The target was an SCP2 sterol-binding domain-containing protein from a Saprospiraceae bacterium.

Target sequence: MTVKEFLNNLPNRVEPEALAGKESLFHFEISGEDGGDYTVKIADNQIEVMDGLVGDAKCTVKAKSKNFLKVINGETKAMMAVMMGKVKISNLSEMMEFAKYLGF

Starting minibinder sequence: SEMSIDEFIDDLTEYFEDEKEEGDSSDFGKSLLAAVKAGDKKKVIELLEAEHEENPEQSEFLKIILDALRKSAQ

All structures and binding outcomes here were predicted by computer, and none was measured.

The first variant introduced p.Leu12Val + p.Leu62Met into the starting binder, which served as the reference. Leu12 in helix 1 had rested against target Met80, and Leu62 in helix 4 against target Met83. The prediction marked the pair as strongly affinity-reducing. Val12 still met Met80, but Met62 only grazed Met83, and binder Glu57 lost its salt bridge to target Lys88. The leucines probably fitted these methionines more closely than a shorter or more flexible side chain did.

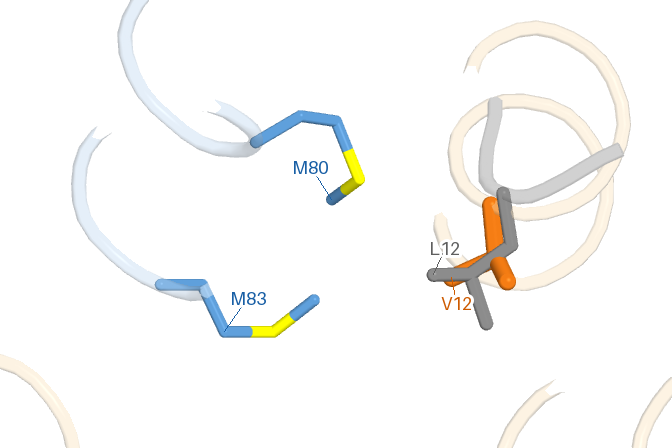
The p.Leu12Val site, with the old side chain in gray, the new one in orange, and target Met80 and Met83 in blue. Only one of the repeated predictions is pictured each time, with dashes for its possible hydrogen bonds; some don't hold up in repeat predictions, and the text doesn't count them.

In p.Gln58Tyr + p.Ile64Tyr, both mutations lay in helix 4. Gln58 had hydrogen-bonded to the backbone of target Val82 and Met83, while Ile64 had brushed target Leu92 and Met96. The predicted consequence was greatly weakened binding. No reliable arrangement of the complex emerged, so crowding by the two rings remained only a possible explanation.

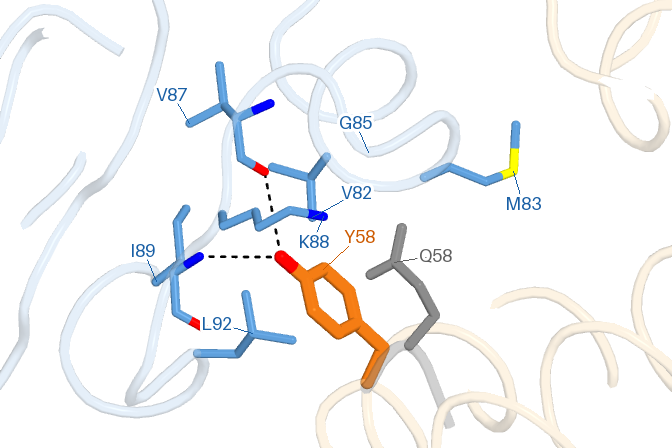
The p.Gln58Tyr site among target residues including Val82, Met83 and Lys88.

With p.Leu12Val + p.Gln58Asn, one carbon was trimmed from both the leucine on target Met80 and the glutamine bonded to the target backbone. The variant was expected to lose affinity. Val12 kept its contact, but Asn58 bonded only to target Val82, and binder Glu57 no longer lay against target Lys88. Preserving side-chain chemistry apparently did not make up for reduced reach.

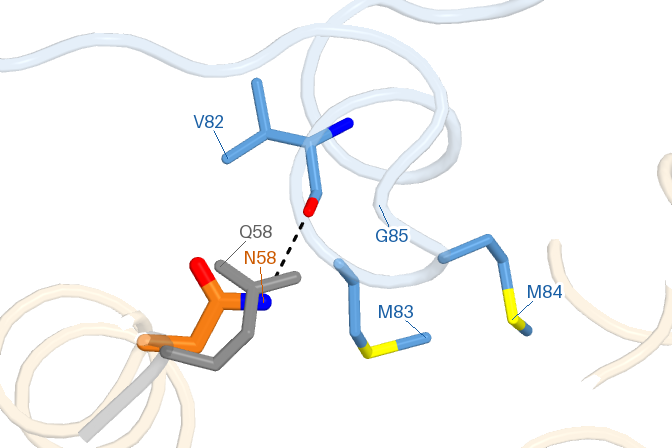
The p.Gln58Asn site beside target Val82 through Gly85.

Next came p.Glu22Asp + p.Phe61Leu. Glu22, in a loop, had formed salt bridges with target Lys66 and Lys70, and Phe61 in helix 4 had contacted target Met79, Val82, Met83 and Leu92. This variant was predicted to bind better and became the reference.

Asp22 made only glancing contacts, and Leu61 kept all the ring's partners except Met79. Nearby, binder Glu60 gained a hydrogen bond to target Ser93, binder Ile64 settled against target Met96, and binder Gln58 exchanged its bond to Met83 for packing. The smaller leucine may have let helix 4 seat better, although neither mutation was tested alone.

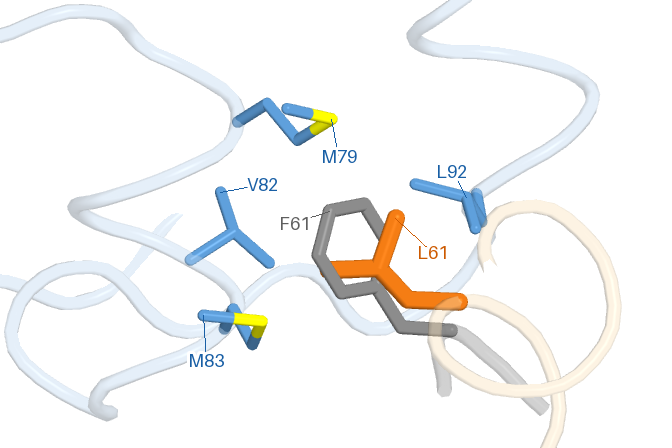
The p.Phe61Leu site with target Met79, Val82, Met83 and Leu92.

On that background, p.Leu12Ala + p.Lys43Arg + p.Ile64Met altered the leucine on target Met80, a helix 3 lysine without a stable target partner, and the isoleucine on target Met96. The computed annotation was affinity-reducing. Ala12 and Met64 kept those partners and Arg43 found none, but binder Phe8 lost Met80, and binder Asp24 lost a backbone hydrogen bond with target Lys86. Alanine plausibly left the space around Met80 underfilled.

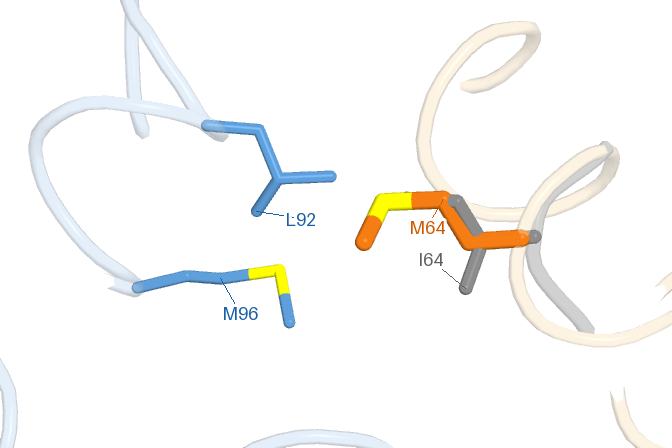
The p.Ile64Met site with target Leu92 and Met96.

The p.Tyr15Gln + p.Asp18Ser + p.Asp22Glu variant changed helix 1 and the following loop. Tyr15 had covered target Thr76, Met80 and Met84, whereas Asp18 had skimmed target Glu75, and Asp22 target Lys66, Asn67 and Lys86. The modelled consequence was much weaker binding. The binder could not be placed with confidence. Losing the tyrosine's broad ring seemed the likeliest cause, since the aspartates had made so little contact.

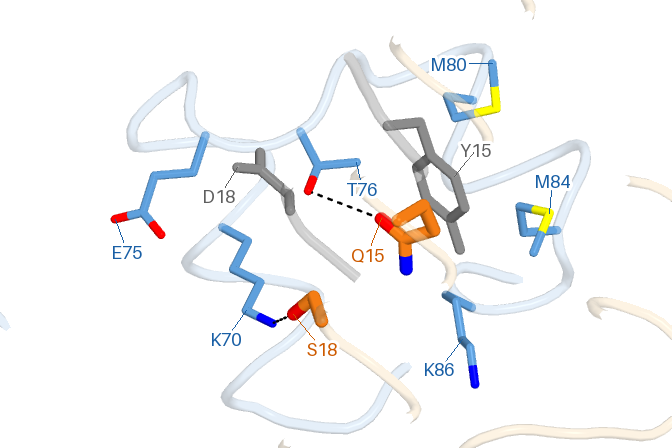
The p.Tyr15Gln + p.Asp18Ser sites with target residues including Glu75, Thr76, Met80 and Met84.

Before p.Phe8Leu + p.Asp18His + p.Gln58Trp, Phe8 in helix 1 had spanned target Met79, Met80 and Met83, Asp18 had grazed target Glu75, and Gln58 had engaged target Val82 and Met83. The variant was expected to lose considerable affinity. Leu8 retained only Met83, His18 had no lasting partner, and Trp58 lay against target Lys62, Lys88, Ile89 and Ser90. These new contacts apparently could not offset thinner methionine coverage and the loss of polar bonds from binder positions 57, 58 and 60.

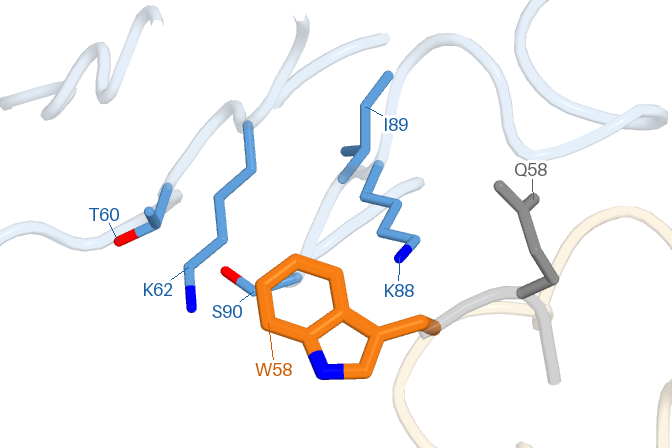
The p.Gln58Trp site near target Lys62, Lys88, Ile89 and Ser90, with the old binder laid onto the new pose.

The mutations p.Asp27Gly + p.Lys42Ala + p.Ser59Arg fell in helices 2, 3 and 4, at positions lacking persistent target contact. The variant bound better in the prediction, and all three were carried forward in the new reference. None of the new residues engaged the target steadily either, and binder Phe28 lost its packing against target Met84. The contacts did not explain the gain.

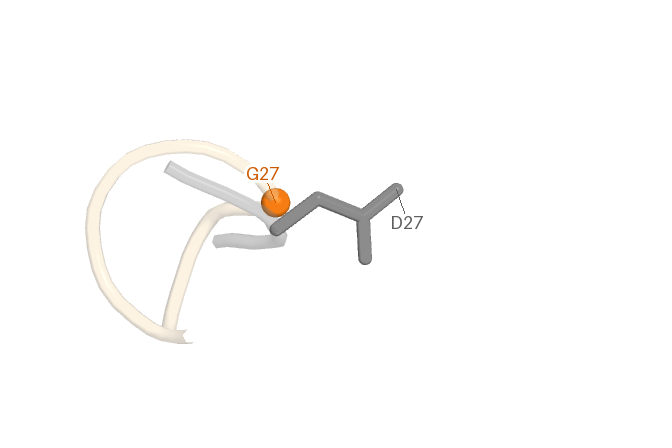
The p.Asp27Gly site, with no target residue near enough to draw.

The next combination was p.Leu12Ala + p.Gln58Lys + p.Lys63Asp. In the updated reference, Leu12 touched target Met80, Gln58 bonded to the backbone of both target Val82 and Met83, and Lys63 in helix 4 had no regular partner. The set was predicted to be strongly affinity-reducing. Ala12 scarcely reached Met80, Lys58 held only Met83, and Asp63 stayed unengaged. Binder Phe8 also lost Met80 and binder Ile65 lost Met83, suggesting a looser hydrophobic center.

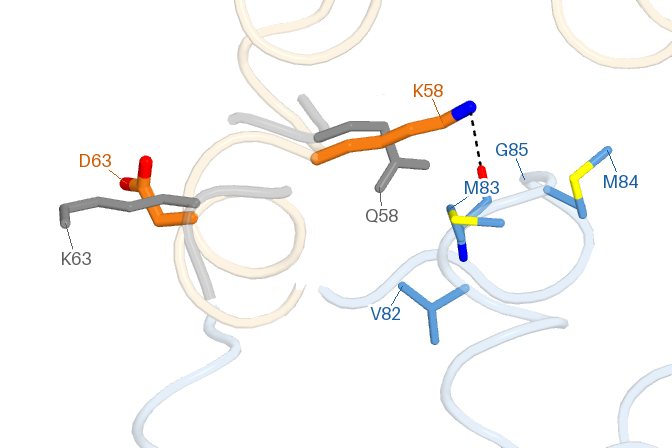
The p.Gln58Lys + p.Lys63Asp sites with target Val82 through Gly85.

In p.Glu19Gln + p.Glu57Leu + p.Leu61Met, the glutamates of helices 1 and 4 had been paired with target Lys70 and Lys88, respectively, and Leu61 had sat among target Val82, Met83 and Leu92. The computed consequence was sharply weakened binding. Met61 added target Met79, but both salt bridges disappeared, as did hydrogen bonds to target Val82 and Ser93. The extra nonpolar contact probably could not repay these polar losses.

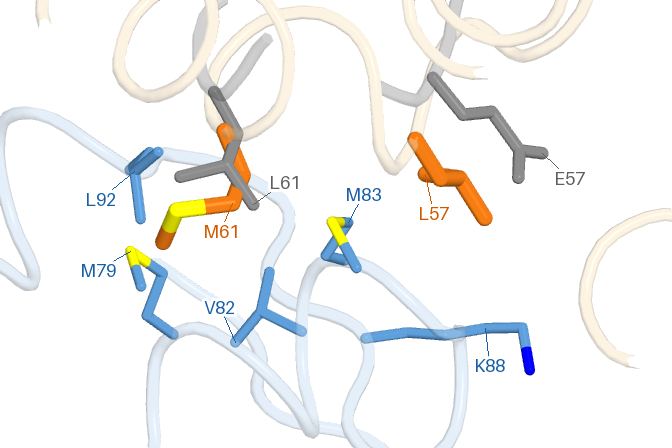
The p.Glu57Leu + p.Leu61Met sites with target Met79, Val82, Met83, Lys88 and Leu92.

The p.Glu7Ser + p.Gln58Lys + p.Ile65Val variant replaced an unengaged helix 1 glutamate, the backbone-binding glutamine, and a helix 4 isoleucine on target Met79 and Met83. It was expected to lose affinity. Ser7 remained unengaged, Lys58 lacked the bond to target Val82, and Val65 reached only Met79. Binder Met3 and Glu19 also lost their holds on target Met79 and Lys70. Several small losses may have added up.

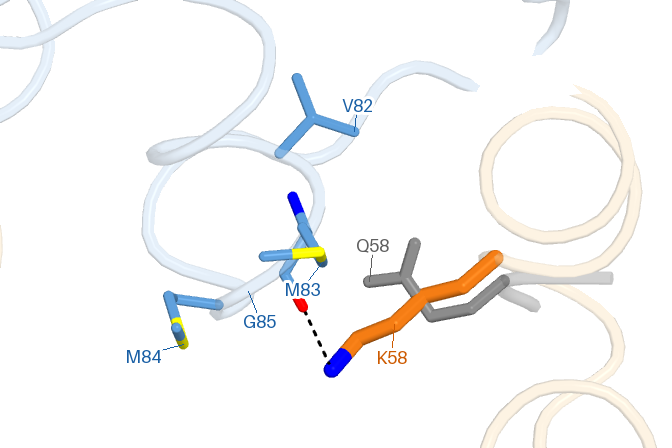
The p.Gln58Lys site facing target Val82, Met83, Met84 and Gly85.

For p.Asp24Glu + p.Gln58Phe + p.Leu61Val, the existing contacts were a salt bridge from loop residue Asp24 to target Lys64, Gln58's backbone bonds, and Leu61's packing against target Val82, Met83 and Leu92. The variant was modelled as binding worse. Glu24 kept the bridge and Val61 added target Met79, but binder Met3, Phe8 and Ile65 all lost that methionine. Phe58 lay against target Met83 and Gly85, and its lack of a hydrogen-bonding amide likely contributed.

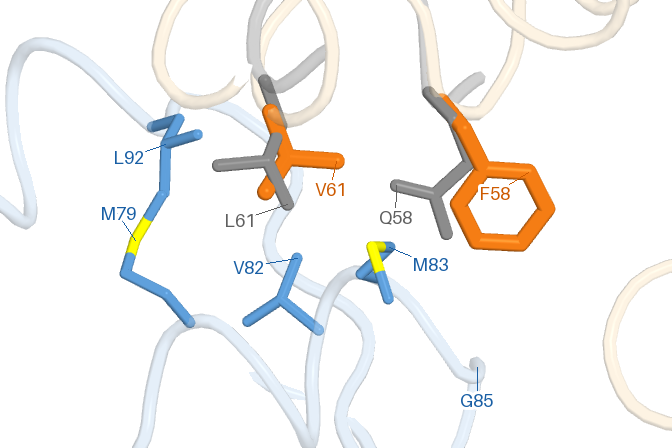
The p.Gln58Phe + p.Leu61Val sites with target Met79, Val82, Met83, Gly85 and Leu92.

With p.Phe8Tyr + p.Leu48Ile + p.Glu57Lys, changes reached the ring on target Met79, Met80 and Met83, a helix 3 leucine just touching Met83, and the glutamate paired with target Lys88. The computed annotation was severely affinity-reducing. No dependable complex was obtained. A hydroxyl among methionines or a positive charge facing Lys88 could each have been costly.

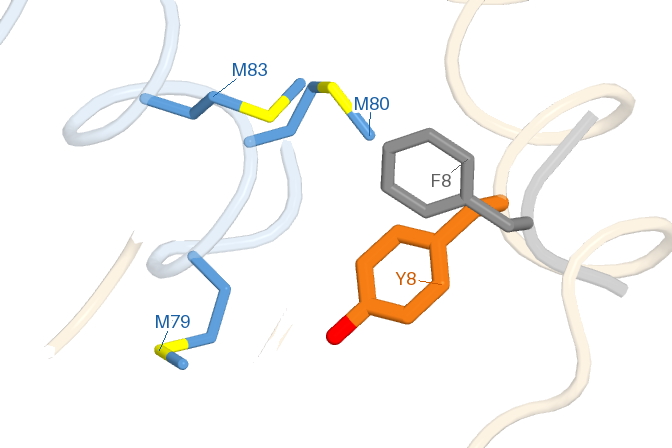
The p.Phe8Tyr site with target Met79, Met80 and Met83.

The pair p.Asp24Glu + p.Ile64Met lengthened the aspartate bridged to target Lys64 and replaced the isoleucine on target Met96. The predicted consequence was roughly preserved binding, and the reference stayed unchanged. Glu24 lost the bridge and merely brushed target Lys86, while Met64 touched both target Leu92 and Met96. Either the effects cancelled or both positions tolerated conservative changes.

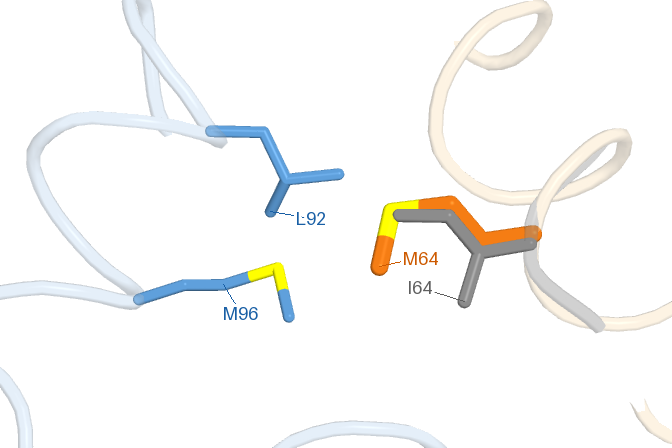
The p.Ile64Met site beside target Leu92 and Met96.

In p.Phe8Glu + p.Asp11Ala + p.Leu32Tyr, Phe8 had covered three target methionines, its helix 1 neighbor Asp11 had touched target Met80 and paired with target Lys77, and Leu32 in helix 2 had met target Met84. The variant was expected to suffer a large loss of affinity. Its placement was uncertain, but putting a charge into a nonpolar patch while deleting a salt bridge offered a plausible reason.

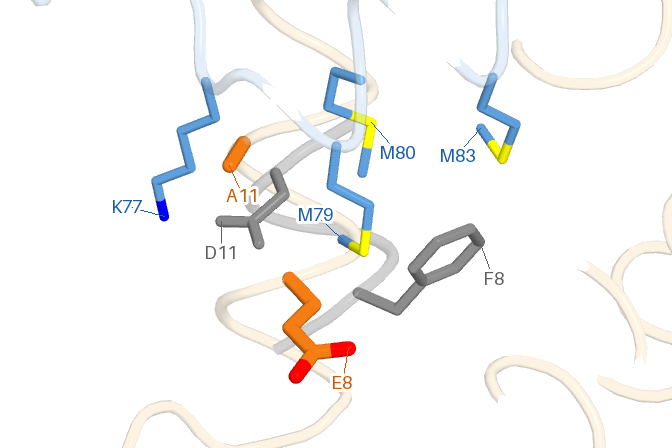
The p.Phe8Glu + p.Asp11Ala sites with target Lys77, Met79, Met80 and Met83, the variant laid onto the earlier design's pose.

Before p.Phe28Tyr + p.Glu60Leu + p.Ile65Thr, Phe28 in helix 2 had grazed target Met83, Glu60 in helix 4 had engaged target Leu92 and Ser93, and Ile65 had contacted target Met79 and Met83. The variant bound far worse in the prediction. It yielded no trustworthy geometry. Threonine may have been too small and polar for the methionines, and leucine's side chain could not have hydrogen-bonded to Ser93.

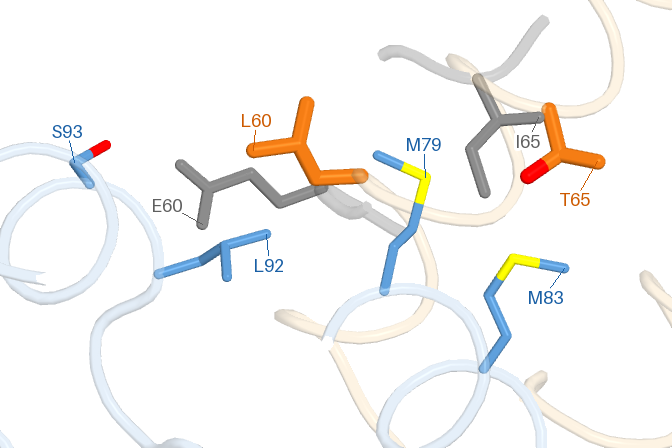
The p.Glu60Leu + p.Ile65Thr sites with target Met79, Met83, Leu92 and Ser93.

The p.Val44Ile + p.Gln58Lys variant changed a helix 3 valine with no consistent target contact and the glutamine bonded to target Val82 and Met83. The prediction classed it as affinity-reducing. Ile44 found no partner, and Lys58 kept its hold on Met83 but not Val82. With no other contacts changing, the missing bond was the likeliest cause, though an internal effect of Ile44 could not be excluded.

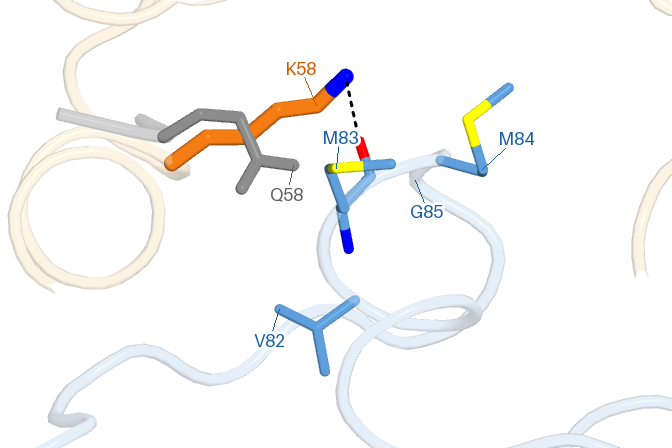
The p.Gln58Lys site alongside target Val82 through Gly85.

In p.Asp18Lys + p.Asp67Pro, Asp18 had lightly touched target Lys70 and Glu75, while Asp67 in helix 4 had lacked a stable partner. The modelled consequence was weakened binding. Lys18 lay against Glu75 and bonded to its backbone, but binder Leu62 and Ile65 both lost target Met83. Proline, which cannot donate a helical backbone hydrogen bond, may have distorted helix 4.

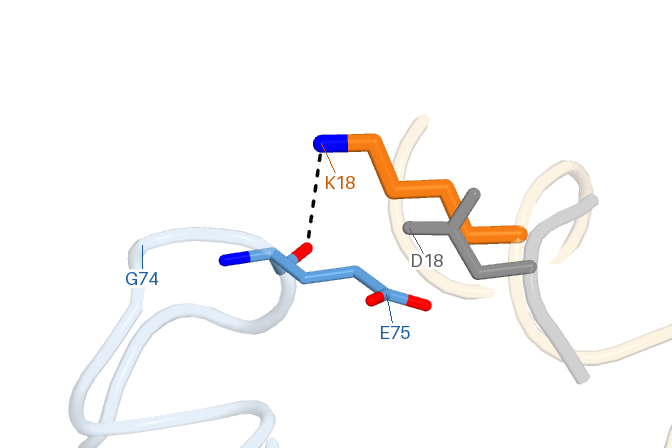
The p.Asp18Lys site with target Gly74 and Glu75.

The mutations p.Asp24Gln + p.Leu61Asn replaced the aspartate paired with target Lys64 and the leucine among target Val82, Met83 and Leu92. The variant was predicted to lose a great deal of affinity. Gln24 made no salt bridge, Asn61 lost Met83, and binder Phe8 lost target Met79. A polar amide was probably a poor match for the nonpolar surface facing position 61.

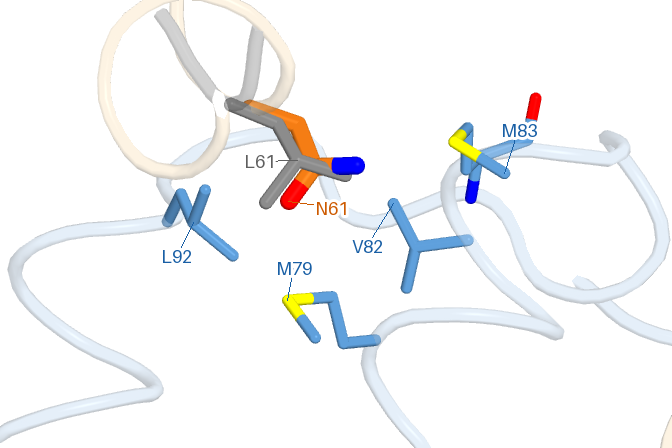
The p.Leu61Asn site with target Met79, Val82, Met83 and Leu92.

The best design overall carried p.Glu22Asp + p.Asp27Gly + p.Lys42Ala + p.Ser59Arg + p.Phe61Leu. It was predicted to bind better than the starting binder, with a confidently modelled interface.

Final sequence: SEMSIDEFIDDLTEYFEDEKEDGDSSGFGKSLLAAVKAGDKAKVIELLEAEHEENPEQRELLKIILDALRKSAQ

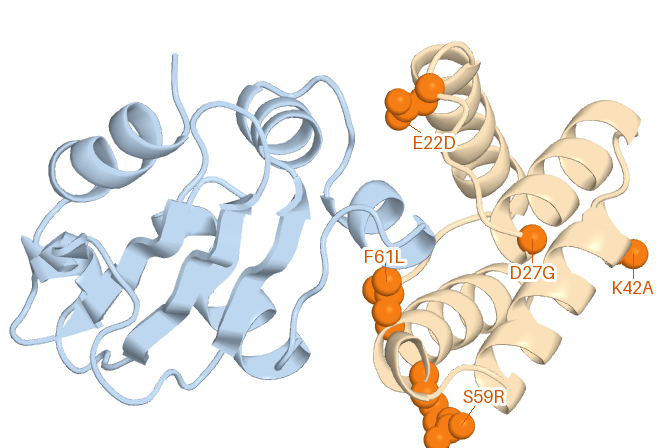
The final complex, with the target in pale blue, the binder in pale orange, and side chains differing from the start as orange spheres.

The predictions favored close nonpolar coverage of target Met79, Met80, Met83 and Met84. Binder Phe8, Leu12, Tyr15 and Phe16 supplied it from helix 1, and Leu61, Leu62 and Ile65 from helix 4, helped by Met3 and Leu32. Binder position 61 did not need a ring, and position 64 appeared to accept isoleucine or methionine against target Met96.

Around that center, the favored binder kept Gln58 for the backbone of target Val82 and Met83, Glu60 for target Ser93, and acidic residues at 11, 19 and 57 opposite target Lys77, Lys70 and Lys88. Its Asp24 salt bridge seemed more dispensable.

Because mutations always came in groups, these preferences remained inferences. Taken together, the predictions argued against replacing binder Gln58, shrinking Leu12 or Ile65, adding polarity at 8, 61 or 65, removing the rings at 8 or 15, giving up the negative charge at 57, or placing proline in helix 4.